# Side-chain replacements in a nanobody against a VRR-NUC domain-containing protein

The target is a VRR-NUC domain-containing protein, and the sequence used here may represent just one domain of it. The site is a largely hydrophobic surface assembled from strands, part of a helix and neighbouring loops.

Target sequence: MDYGVTSIKVIYKKSLKTLKNKSKKSFRNDLRRGYPSFKSLMERENMREKAIEKKLVQAVKAAGGIAPKFTSPGFDGMPDRIILLPGGHMGFAEVKAPGEKPRPLQLARHRILRGLGFRVYVLDDERQIGGILDEIRTT

Starting nanobody (VHH) sequence: QLQLVESGGGLVQAGGSMRLSCAASGTFSIVYMGWHRQAPGKQRELVAKIVGGRPTYDDSVKGRFTISRDNTKNTVYLQMNSLKVEDTAVYYCAAIVLTDSASLYWGQGTQVTVSS

Modelled complex:
């Protein structure tokens, strides 16, 4: 079974539509109950995610490595960061706010990367960072 | 923009040897170079990689294939010995370039066919 570029693009588009619809529903429910606006909630989750990502970068640096942002033009949904450690050890990290799970497109990308022989981690809690680095050192 | 050009593929008899080359264009800082392959009807898989000068091999090629890198030419090589029919695939070069961020690039692939 080939999870090529066409299949990934289709999964990505469907995931974006589902996320947008779910977010719109949640926003209307929040207004009815006096909850914070959808924009305010998304900004809060963004800040939590960025805090975890910063801790990852700092921990990788402390381990003698680097964790640059990972980009793949024309191939959305790839993991946020690549982790490079001394000795030629590497892995990918998808950073999420606490309790948040990867979107379906991101999961499809993770499967492809793992099939290609890469280690891919979902990081939603800074307490995971030490274990992730330990595992990457075994590669 | 980085371009990767694979060469050295072709037809070879089982038990034979072949050397693939992958030249990277430009003056980029390359932190990963590797070879991946895709056999007909199968998913692309890692064959060998070199990160920080350290080679790593898939178990199926360990002891038969050797990856090496010439940093002066930004070229990675895959020496393939004791070739088997199962090694038949399109071989792709991959590189990760480090600037302010890291980006993964692929070559267009080179066919390796091992006949009995």
């Amino acid at each position: 079974m080939d999870y090529g570029v066409t299949s990934i693009k289709v999964i990505y588009k469907k995931s974006l539509k589902t996320l947008k619809n779910k977010s719109k529903k949640s926003f209307r429910n929040d207004l009815r109950r006096g909850y914070p606006s959808f924009k305010s909630l998304m900004e809060r989750e963004n800040m939590r995610e960025k805090a975890i990502e910063k801790k990852l970068v700092q921990a990788v640096k402390a381990a003698g490595g680097i964790a640059p942002k990972f980009t793949s033009p024309g191939f959305d949904g790839m993991p946020d960061r690549i982790i490079l450690l001394p000795g030629g050890h590497m892995g990918f990290a998808e950073v999420k706010a606490p309790g948040e799970k990867p979107r379906p497109l991101q999961l499809a990308r993770h499967r492809i990367l793992r099939g290609l022989g890469f280690r891919v981690y979902v990081l939603d809690d800074e307490r995971q960072i030490g274990g992730i680095l330990d595992e990457i050192r075994t590669t | 923009q980085l371009q990767l050009v694979e060469s050295g593929g072709g037809l070879v008899q089982a038990g034979g040897s072949m050397r693939l080359s992958c030249a990277a264009s430009g003056t980029f800082s390359i932190v990963y170079m590797g070879w991946h392959r895709q056999a007909p009807g199968k998913q692309r898989e890692l064959v060998a990689k070199i990160v920080g000068g350290r080679p790593t091999y898939d178990d199926s090629v360990k002891g038969r294939f050797t990856i090496s890198r010439d940093n002066t030419k930004n070229t990675v090589y895959l020496q393939m010995n004791s070739l088997k029919v199962e090694d038949t695939a399109v071989y792709y070069c991959a590189a990760i370039v480090l600037t302010d961020s890291a980006s993964l690039y692929w070559g267009q692939g080179t066919q390796v066919t091992v006949s009995s």

Numbering runs sequentially along each chain and follows no antibody scheme. Every structure and every effect on binding described here comes from computation, not experiment.

In the starting model, the binder's CDR3 runs along the target loop from Pro68 to Thr71. CDR1 meets target Leu84, Met90 and Phe118, CDR2 meets Gly87 to His89, and the framework rests against Leu116. Each step is made on, and compared with, the current lead, which is initially the starting design.

## CDR3 and CDR1 around the target loop

Step 1 is Ser101Arg + Leu104Thr in CDR3, where the serine lies against target Lys69 and the leucine against Phe70. Given this pair, predicted binding to the target drops, and the current lead stands. No reliable pose emerges. Charge repulsion near the lysine and a loss of hydrophobic contact are both plausible, but this step cannot separate them.

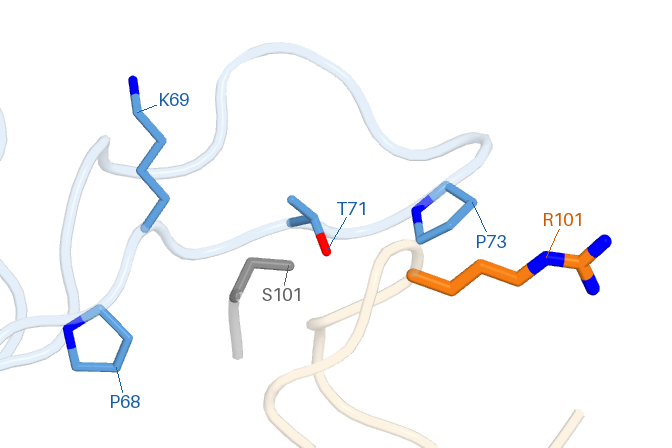
Ser101Arg is overlaid on the earlier pose near target Pro68, Lys69, Thr71 and Pro73, with the old side chain gray, the new one orange and target residues blue. Throughout, dashed lines are the polar contacts of just the one model drawn; only those that persist from model to model count as bonds in the text.

Step 2, Leu98Phe, replaces a CDR3 leucine that touches target Ile66 and Pro68. Modelled binding deteriorates after the replacement, so leucine stays. The variant cannot be placed with confidence, though a rigid aromatic ring may be too bulky for this spot.

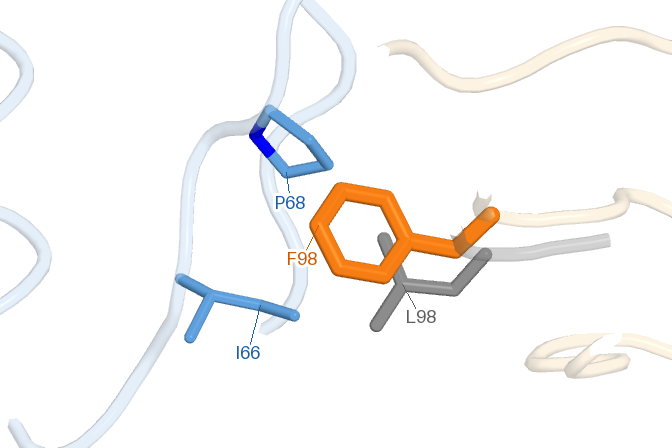
Leu98Phe is shown with target Ile66 and Pro68.

Step 3 is Val31Trp + Ala102Lys. Val31 in CDR1 contacts target Leu84, while Ala102 in CDR3 touches Pro68 and forms backbone hydrogen bonds with Lys69 and Thr71. Relative to the current lead, the pair is predicted to disfavor complex formation and is set aside. The new contacts are uncertain. Both side chains grow considerably, and either could crowd the interface.

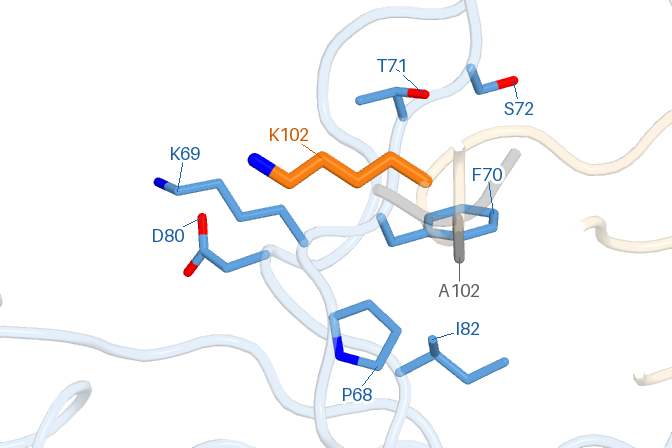
Ala102Lys is overlaid on the earlier pose near target Pro68 to Ser72, Asp80 and Ile82.

## CDR1 and CDR2 against the target strands

Step 4, Gly52Lys, alters a CDR2 glycine that only grazes target Gly88. With lysine here, computed binding drops, and glycine is retained. No dependable contacts are available to explain the result. The loop may need a backbone shape that glycine adopts more easily than other residues.

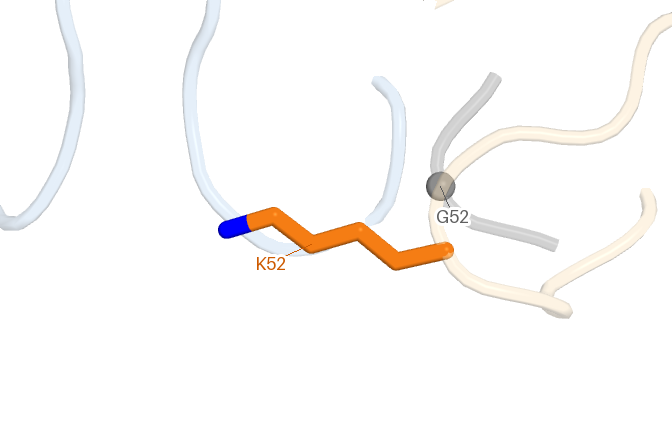
Gly52Lys is shown with no target residue near enough to be drawn.

Step 5 makes Val31Trp alone, at the CDR1 contact with target Leu84. Predicted binding deteriorates, and valine remains. Tryptophan is thus unfavorable even without Ala102Lys, whose own effect stays unknown. The pose is unresolved, but the large indole probably fits poorly where a compact valine sits.

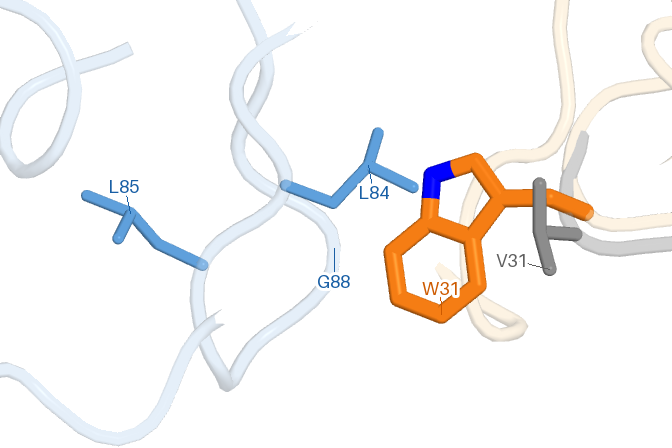
Val31Trp is shown with target Leu84, Leu85 and Gly88.

Step 6, Tyr32Phe, removes the hydroxyl from a CDR1 ring that rests on target Met90 and Phe118. In the calculation, this seems to disfavor complex formation, so tyrosine is kept. The variant has no trustworthy placement, and the tyrosine's contacts include no hydrogen bond to the target that would explain the loss.

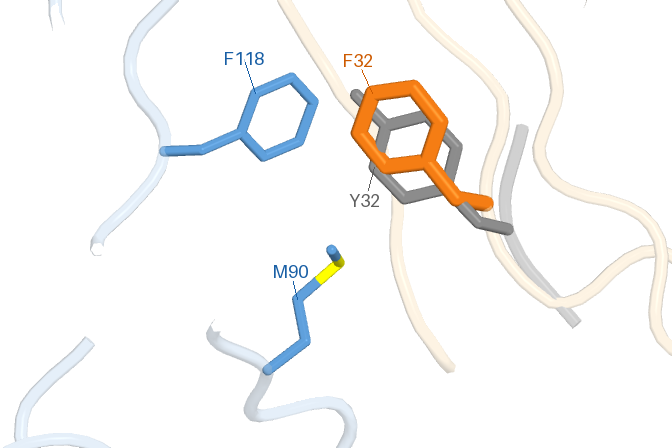
Tyr32Phe is shown with target Met90 and Phe118.

Step 7 is Val51Thr + Arg54Ser in CDR2. The valine touches target Gly88, while the arginine lies against Gly87 and hydrogen-bonds to its backbone and to His89. Expected binding drops with this pair, leaving the starting design as the current lead. The new arrangement is unclear. Serine may be too short to make the arginine's hydrogen bonds, or threonine too polar for the valine's place.

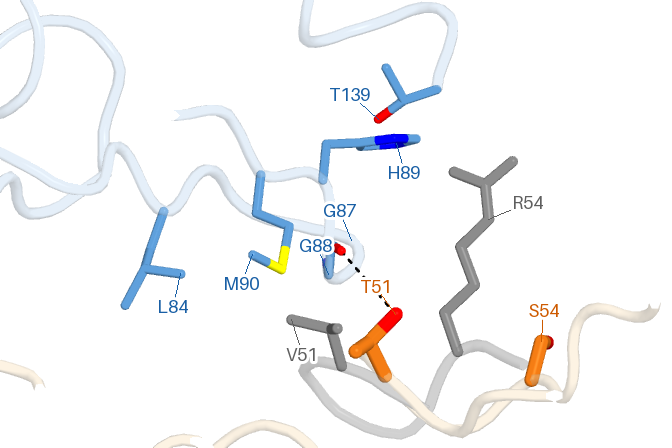
Val51Thr + Arg54Ser is shown with target Leu84, Gly87 to Met90 and Thr139.

## CDR3 along the loop and the adjoining hydrophobic surface

Step 8 is Ser29Lys + Ser101Thr. Ser29 in CDR1 has no consistent contact with the target, and Ser101 in CDR3 touches target Lys69. Predicted binding improves after these replacements, and both enter the current lead.

Binder Lys29 still makes no lasting contact, whereas Thr101 touches target Thr71 as well as Lys69. Elsewhere, binder His36, Leu46 and Val51 gain contacts with target Leu116, Gly117 and Met90, respectively, while binder Arg54 and Ala102 lose their packing against Gly87 and Pro68. Threonine's extra methyl group may fit the target loop more closely, but neither replacement is tested alone, so the gain belongs to the pair.

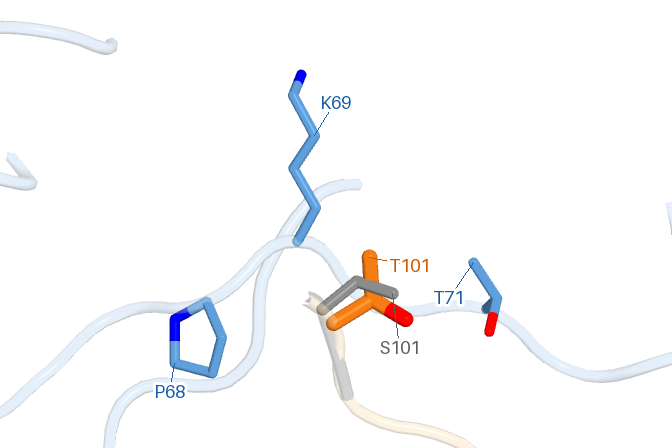
Ser101Thr is shown with target Pro68, Lys69 and Thr71.

Step 9 is Ser103Glu + Leu104Tyr in CDR3, where the serine hydrogen-bonds to target Thr71 and the leucine meets Phe70. Relative to the current lead, the pair is predicted to strongly disfavor complex formation and is not adopted. Modelling yields no convincing pose. Glutamate could disrupt the hydrogen bond, and tyrosine could force a bulky ring with a polar tip into hydrophobic surroundings.

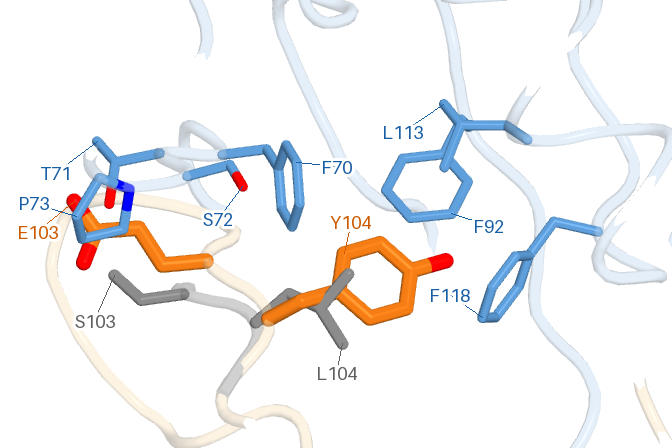
Ser103Glu + Leu104Tyr is overlaid on the earlier pose near target Phe70 to Pro73, Phe92, Leu113 and Phe118.

Step 10, Leu104Met, changes only the leucine that meets target Phe70. With methionine, computed binding rises, and the replacement is carried forward. Binder Met104 touches both Phe70 and Phe118 of the target, although binder Arg54 loses packing against His89. The flexible, unbranched side chain probably reaches the second ring while keeping the contact nonpolar.

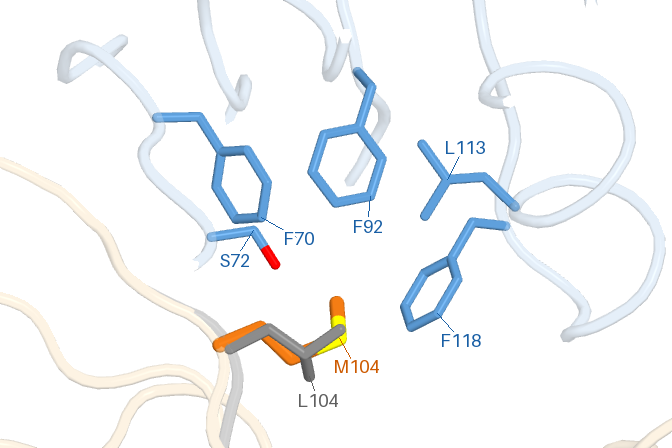
Leu104Met is shown with target Phe70, Ser72, Phe92, Leu113 and Phe118.

Step 11, Leu98Ile, returns to the CDR3 contact with target Ile66 and Pro68. Modelled binding improves greatly, and isoleucine joins the current lead. Binder Ile98 now rests on target Leu84 instead. In addition, framework His36 gains a hydrogen bond to the backbone of target Leu116, and binder Ile96 gains contact with Phe118.

Leucine and isoleucine are the same size, so shape is the likely cause. Branching nearer the backbone may let CDR3 settle more closely, without the added bulk of the phenylalanine in step 2.

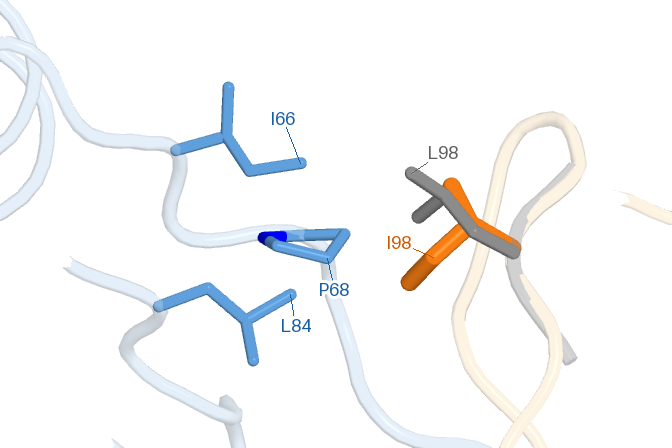
Leu98Ile is shown with target Ile66, Pro68 and Leu84.

## Contacts around target Phe118 and Thr71

Step 12 applies Tyr32Phe to the updated lead, whose CDR1 tyrosine still lies on target Met90 and Phe118. The replacement is predicted to strongly disfavor complex formation, and tyrosine stays. No clear pose accounts for this. Losses in two backgrounds nevertheless suggest a role for the hydroxyl, perhaps in organizing the binder's own loops.

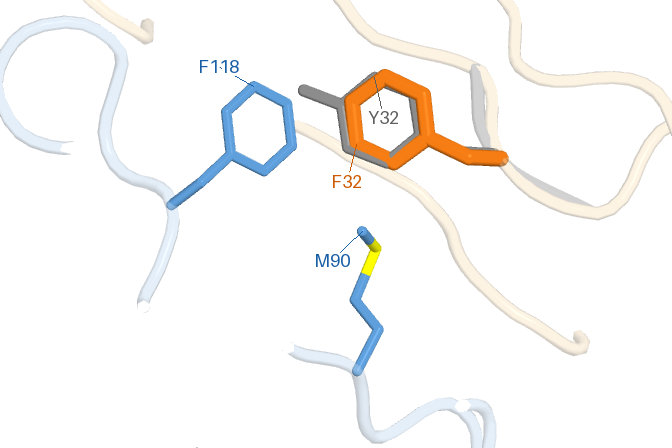
Tyr32Phe is shown beside target Met90 and Phe118.

Step 13, Ser103Phe, replaces the CDR3 serine that hydrogen-bonds to target Thr71. Given this change, expected binding drops sharply, so serine is retained. The new ring touches target Thr71 and Pro73 but cannot form the serine's bond. Binder Thr101 also loses its contact with Thr71, and Ala102 loses a backbone hydrogen bond to it. The added packing apparently cannot compensate for disturbing this polar network.

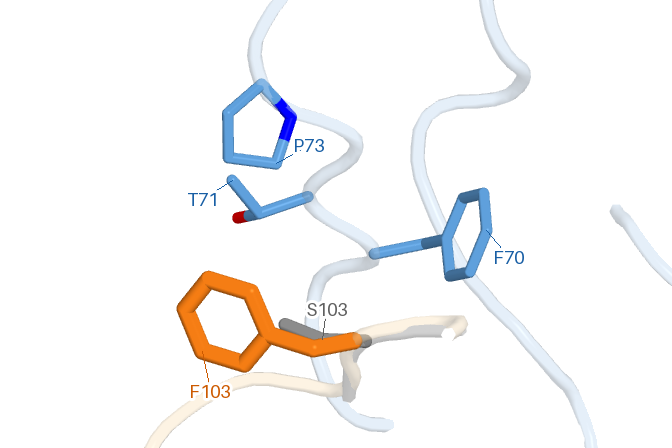
Ser103Phe is shown with target Phe70, Thr71 and Pro73.

Step 14, Met104Thr, alters the CDR3 residue that spans target Phe70 and Phe118. Predicted binding deteriorates markedly, and methionine remains. The variant's contacts cannot be assigned, but threonine is probably too short and polar for these rings. This suggests that threonine at this position also contributes to the loss in step 1.

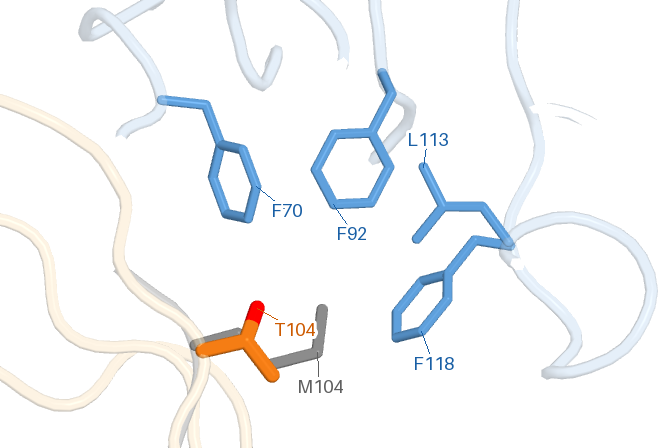
Met104Thr is overlaid on the earlier pose near target Phe70, Phe92, Leu113 and Phe118.

Step 15, Thr101Trp, replaces the CDR3 threonine lying against target Lys69 and Thr71. Relative to the current lead, it is computed to strongly disfavor complex formation and is discarded. The geometry is uncertain, but so large a side chain may push CDR3 away from its backbone pairing with the target loop.

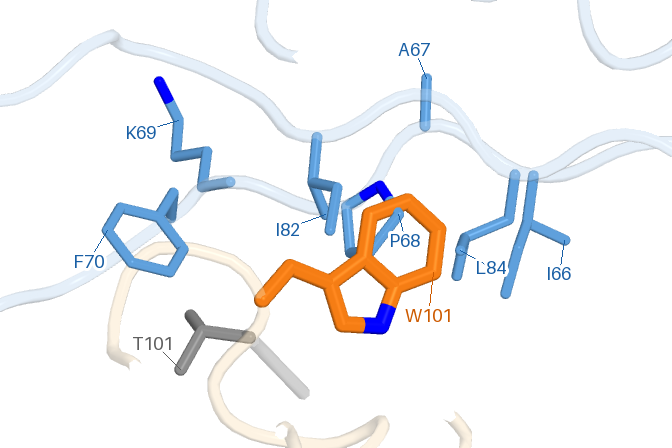
Thr101Trp is overlaid on the earlier pose near target Ile66 to Phe70, Ile82 and Leu84.

## The interface as a whole

The best design overall carries Ser29Lys + Leu98Ile + Ser101Thr + Leu104Met and is predicted to bind far better than the starting nanobody.

Final sequence: QLQLVESGGGLVQAGGSMRLSCAASGTFKIVYMGWHRQAPGKQRELVAKIVGGRPTYDDSVKGRFTISRDNTKNTVYLQMNSLKVEDTAVYYCAAIVITDTASMYWGQGTQVTVSS

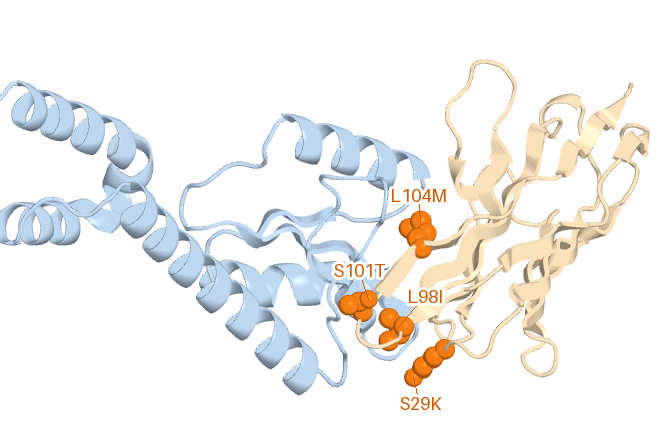
The final complex is shown with the target in pale blue, the binder in pale orange and the side chains that differ from the start as orange spheres.

The predictions favor a binder that pairs its CDR3 backbone with target Lys69 and Thr71 and covers the neighbouring hydrophobic surface with well-fitted side chains. Along the loop, they favor small binder residues: threonine at 101, alanine at 102 and a hydrogen-bonding serine at 103. The support for threonine over serine at 101, and for alanine at 102, comes only from paired replacements.

On the hydrophobic surface, they favor isoleucine at binder position 98 against target Leu84, a compact valine at 31 against the same residue, and flexible methionine at 104 against Phe70 and Phe118. Binder position 32 is best left as tyrosine, hydroxyl included. The favored CDR2 keeps Gly52, with Val51 supplying packing and Arg54 hydrogen-bonding to target Gly87, Gly88, His89 and Thr139. Framework His36, Arg44, Leu46 and Trp106 cover target Leu116 and Gly117, though no step varies them.

The replacements to avoid, according to the predictions, are bulky aromatics at binder positions 31, 98, 101 and 103, phenylalanine at 32, lysine at 52 and a short polar residue at 104. At this site they favor modest changes in side-chain shape and reach over large increases in size.